Researcher: The target is a chaperone from a viral metagenome, and the binder is a 65-residue minibinder.

Target sequence: MRKVGGSSSSRRSAAGSSYSSRGTASLRHLPNGVFIQLEAPYNVAFQEEFKKSIISKKRMWDANDKSWYVVKDQFDKLCHLLDKFYDEVLLLDFPKNEVAEDAWSKLWLLPGAPLEVVRATYKALAMLYHPDRGGDDAVMKLINGAYKEILGELVNGDT

Starting binder: QPPPVDVSKEMRESFEKYQKENPHEAGKDDLVIFNFEGQDYLITHDENGRPLYYPLEYLEYFLNQ

Predicted complex (target, then binder):
């Protein structure tokens, strides 16, 4: 599975299954919104777990392109689910370079957001993912790195 | 909670045909986007399984609730 910022481009695979091919799911990054597009062959077991794990306000079905649109903050959970039920998970259009392209998007901001908004958003994300609250330490490091990069850009770019 | 809107008979029949033809894709507990004649609608279902239709601009309300 490939995280935002270009860590790995390898496919994800379900482990330990004795069934025949369960197909390929794909996740497409949508750069100017809050959604990831999920296209996957129908799988009743996945659908049941998907809907239990990702609450309805975080997902919608688009009947026009037969895809689920899932809020980006569900990405890690969604990847974990897909690994259980599909042989392969493709990551499409995810950014390759975290520093050059998208420290702003790691904080779910547009480039050039006012500093007060950047600080408020960082504080909210740090609270959500803080290790003392059971948050993922790797996510916290990624958020901290993005914040430092943005502050560095503002200081160096201003002069 | 936002009120549903009335839609044309043709719109209702189009969505109901879609559901009949695709019974396993999205269930009555799902938020659905459906296009009819160039307009996107949000569709949910009431407790009796009847479709409720909403303008697309209500999307943020459904995602925040």

What is the site like?

Modeller: It centres on a target strand running from R59 to D62, with aromatic F35, Y42 and W68 and several lysines nearby. Every structure and outcome here is a computed prediction, not an experimental measurement.

Researcher: The first candidate swaps binder N to G at position 22, H to R at 24 and D to S at 30. Would that raise or lower binding?

Modeller: Neither; predicted binding is about unchanged, so the start remains the parent, our best design so far. Position 22 loses its hydrogen bond to target K66, while R24 still meets target Y42. S30 trades salt bridges with target K51 and R59 for a hydrogen bond to R59. New packing by binder E25 may compensate.

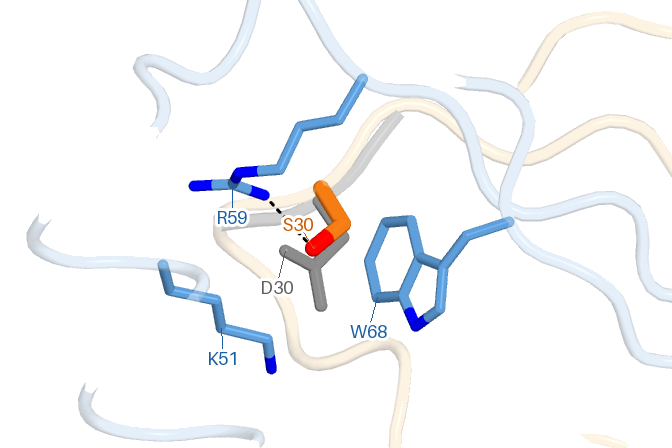
D to S at position 30 near target K51, R59 and W68, with the old side chain gray, the new orange and target residues blue. Only one of the repeated predictions is pictured each time, with dashes for its possible hydrogen bonds; the description keeps to bonds found in a majority of the models.

Researcher: Does E to Y at position 25 damage binding?

Modeller: It doesn't; predicted binding improves, and this becomes the parent. The loop gives up a salt bridge with target K66, but tyrosine lies against target Y42, Q47, W61 and W68, a largely aromatic patch that plausibly suits a ring.

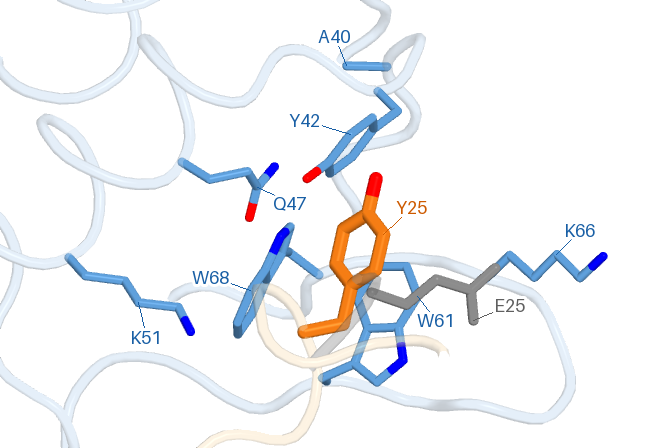
E to Y at position 25, among target Y42, Q47, W61 and W68.

Researcher: True or false: I to L at position 33 changes binding very little.

Modeller: False; modelled binding improves, and the swap is kept. Both residues rest on target M60 and D62 and pair their backbone with target W61 and A63. The contacts don't explain the gain.

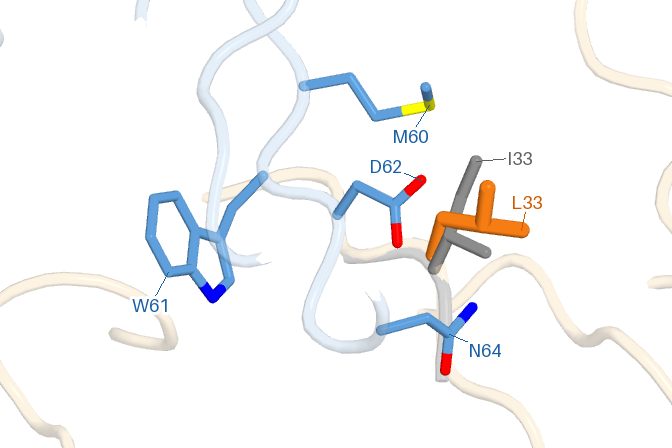
I to L at position 33, beside target M60, W61 and D62.

Researcher: Would going back from Y to E at position 25 raise or lower binding?

Modeller: Neither, by prediction, so the parent keeps Y25. Glutamate recovers the salt bridge to target K66 at the cost of aromatic packing. With binder L33 present, the two arrangements seem comparable.

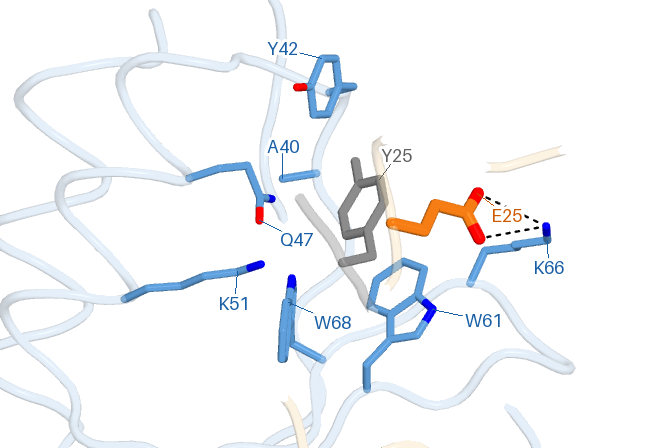
Y to E at position 25, near target Y42, W61 and K66.

Researcher: Assess whether V to F at position 32, F to Q at 34 and N to E at 64 damage binding.

Modeller: They do; predicted binding suffers badly. No reliable bound arrangement emerges. Binder V32 and F34 only graze the target in the parent, and binder N64 has no lasting contact, so the binder's own fold may be disturbed. No single swap can be blamed.

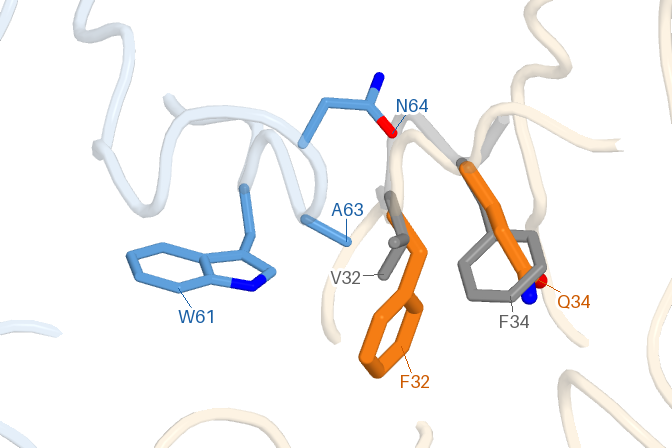
V to F at position 32 and F to Q at 34, overlaid on the parent's pose near target W61, A63 and N64.

Researcher: True or false: Y to E at position 25, G to D at 27 and L to I at 63 together change little.

Modeller: False; computed binding improves greatly, giving a new parent. D27 forms a salt bridge with target K51, E25 regains its bridge to target K66, and I63 stays on target F35. Binder N64 also gains hydrogen bonds to target K57 and K58. The position 25 swap alone is neutral, which points toward the other two without separating them.

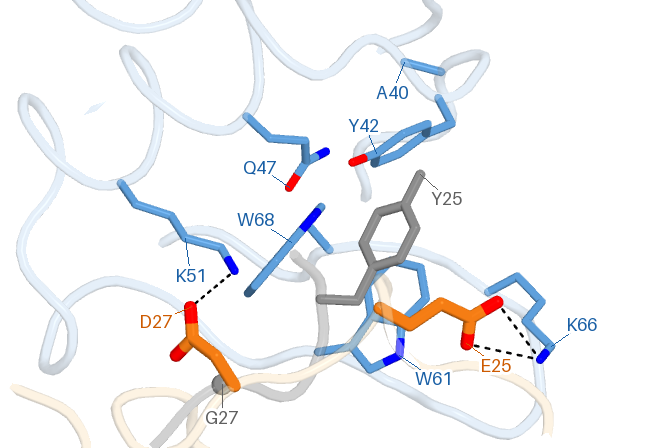
Y to E at position 25 and G to D at 27, near target K51, W61 and K66.

Researcher: Would L to N at position 33, I to W at 63 and Q to K at 65 raise or lower binding?

Modeller: Lower it sharply, the predictions say. N33 keeps the strand contacts and W63 reaches more of the target, but position 65 leaves target V34, and binder N64 loses its hold on target K57 and K58. The bulky ring may displace the tail, though its effect isn't isolated.

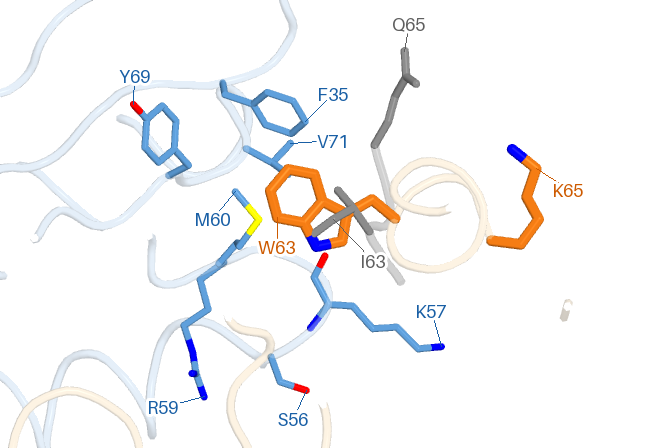
I to W at position 63 and Q to K at 65, near target F35, K57 and M60.

Researcher: Does D to M at position 30 harm binding?

Modeller: It does; predicted binding weakens. Methionine lies against target K51, W61 and W68 but cannot make aspartate's salt bridges with target K51 and R59. Hydrophobic contact appears a poor substitute in this positive patch.

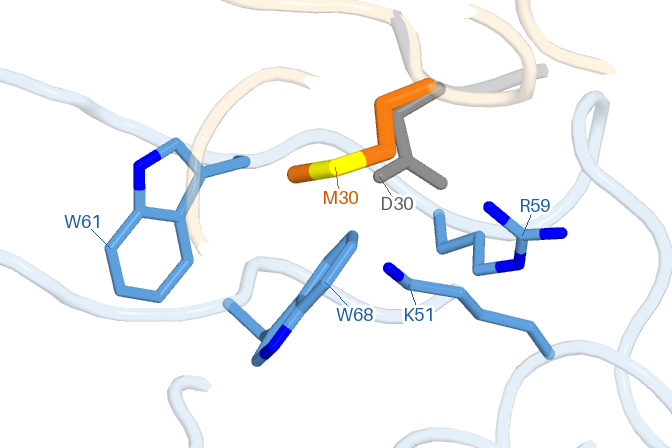
D to M at position 30 near target K51, R59 and W68, with the parent overlaid on the new pose.

Researcher: True or false: L to Y at position 33 makes little difference.

Modeller: True, as modelled, so L33 stays. Tyrosine preserves the packing on target M60 and D62 and the backbone pairing, suggesting room for a larger side chain.

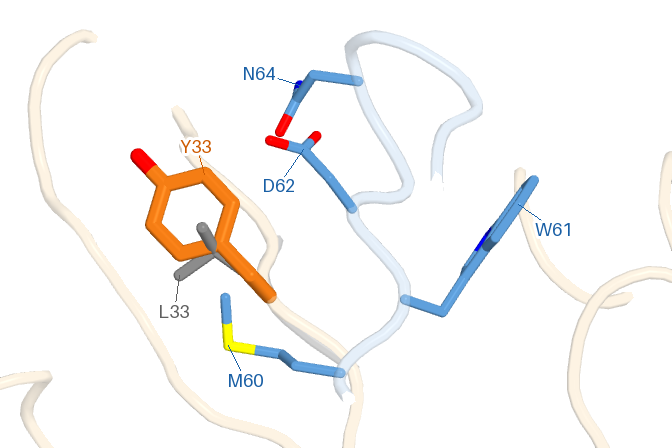
L to Y at position 33, beside target M60 and D62.

Researcher: Would Y to M at position 18, D to P at 29 and L to A at 31 strengthen or weaken binding?

Modeller: Weaken it greatly, by prediction. The candidate cannot be placed with confidence, so its contacts are unknown. In the parent, Y18 hydrogen-bonds to target W61, L31 leans on target M60, and D29 skims target S56. Lost contacts or a proline-stiffened loop could contribute.

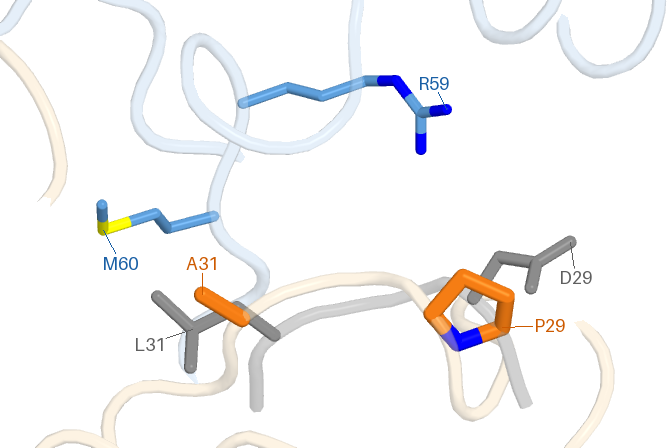
L to A at position 31 and D to P at 29, near target R59 and M60.

Researcher: Assess whether L to V at position 31 damages binding.

Modeller: It does; computed binding suffers. The backbone hydrogen bond to target W61 survives, but contact with target M60 disappears, probably because valine is too short.

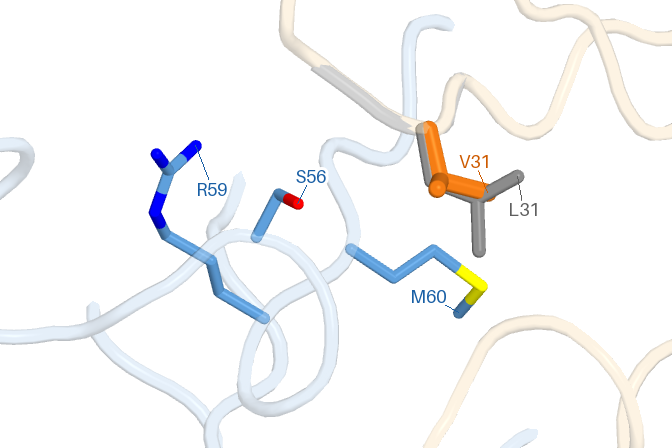
L to V at position 31 near target R59 and M60, with the parent overlaid on the new pose.

Researcher: True or false: L to K at position 33 hardly alters binding.

Modeller: True in the predictions, and the parent stands. Lysine keeps leucine's contacts and adds a salt bridge to target D62, whose benefit may be offset by the cost of shedding water.

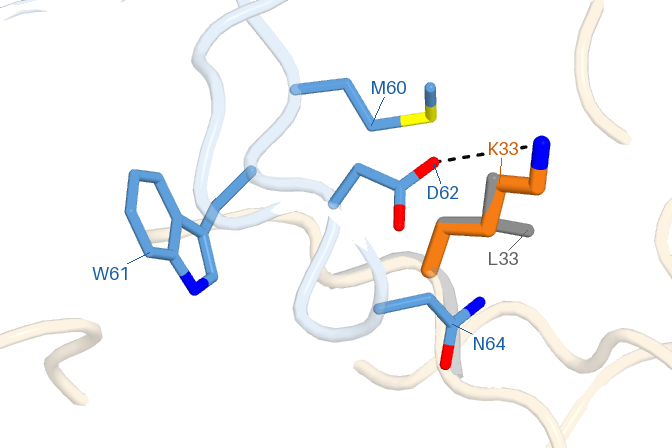
L to K at position 33, beside target M60 and D62.

Researcher: Would Y to L at position 18 raise or lower binding?

Modeller: It is expected to lower it substantially. From the binder's helix, leucine touches target A63 and N64 but loses the hydrogen bond to target W61. Binder E25 also loses its bridge to target K66, suggesting that tyrosine helps position the neighbouring loop.

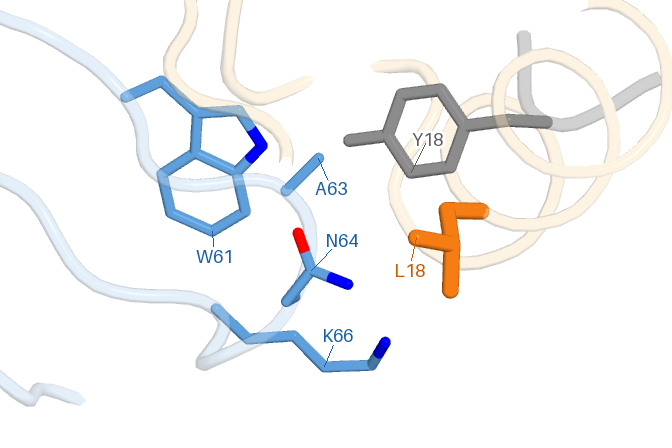
Y to L at position 18, near target W61, A63, N64 and K66.

Researcher: Do Y to F at position 18, L to H at 31 and F to D at 34 damage binding?

Modeller: They do, severely, as modelled. No dependable complex emerges to explain it. The swaps remove the hydroxyl facing target W61, replace the leucine against target M60 and put a charge in the binder's strand; any could matter.

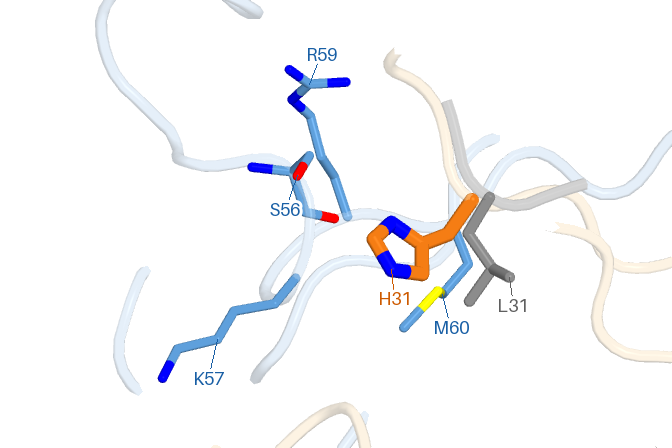
L to H at position 31, near target S56, K57, R59 and M60.

Researcher: True or false: D to E at position 30 changes binding very little.

Modeller: False; predicted binding deteriorates. Glutamate retains the bridges to target K51 and R59 and the contact with target W68, so the contacts offer no clear reason. Like methionine, it may simply be too long.

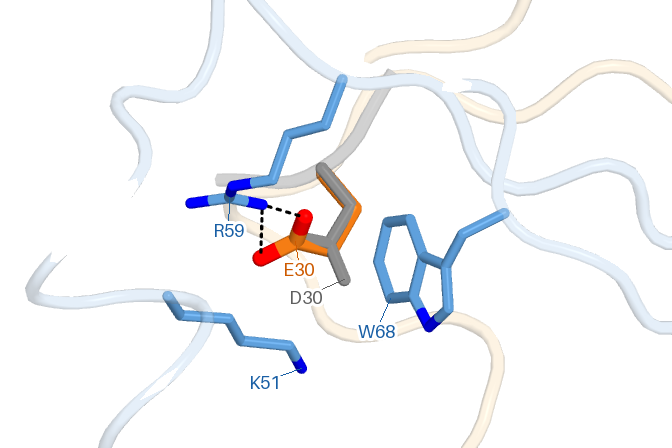
D to E at position 30, near target K51, R59 and W68.

Researcher: Would F to L at position 62 raise or lower binding?

Modeller: Lower it greatly, the predictions indicate. Phenylalanine only brushes target S56 and K57, and leucine makes no stable contact. Contacts shift at binder I63 and N64, so the ring may brace the tail.

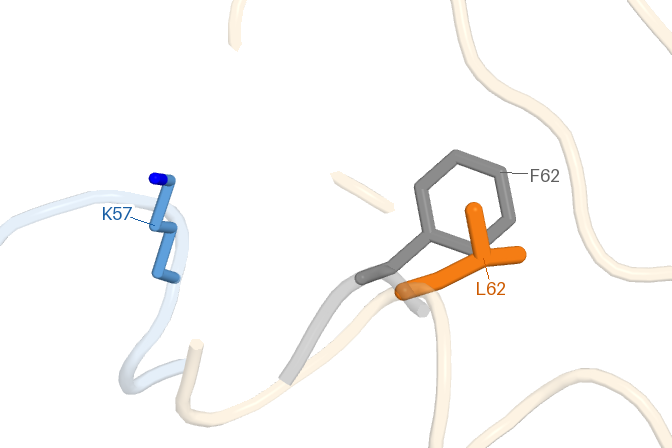
F to L at position 62, near target K57.

Researcher: Does Y to F at position 18, on its own, damage binding?

Modeller: It does; predicted binding falls steeply. The ring still rests on target A63, but the hydrogen bond to target W61 is gone. Leucine loses it too, so the hydroxyl looks important.

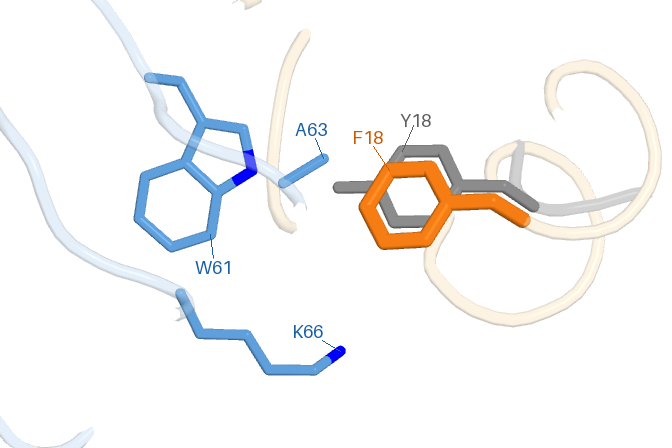
Y to F at position 18, near target W61, A63 and K66.

Researcher: Which candidate is best overall?

Modeller: The one that differs from the start by G to D at position 27, I to L at 33 and L to I at 63, with E25 restored. It is predicted to bind far better than the start, with a confident interface.

Its sequence: QPPPVDVSKEMRESFEKYQKENPHEADKDDLVLFNFEGQDYLITHDENGRPLYYPLEYLEYFINQ

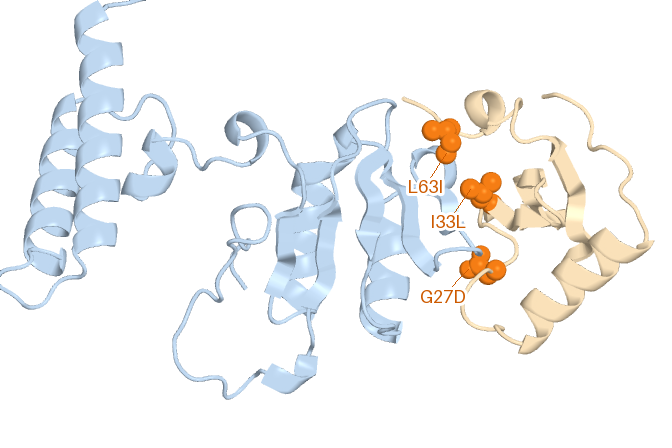
The final complex, target pale blue and binder pale orange, with side chains changed from the start as orange spheres.

Researcher: What does this target want from a binder?

Modeller: The predictions favor backbone pairing from binder positions 31 and 33 to target W61 and A63, supported by tyrosine at 18 for its hydrogen bond and leucine at 31 to reach target M60. Binder position 33 accepts leucine, tyrosine or lysine. They also favor an acidic loop facing target K51, R59 and K66, with binder D27, D30 and E25, though tyrosine can serve at 25. In the binder's tail, they favor F62, with I63 against target F35 and binder N64 against target K57 and K58.

They argue against removing the hydroxyl at binder position 18, shortening 31, lengthening 30, or assuming that a residue with little target contact, such as F62, is free to change.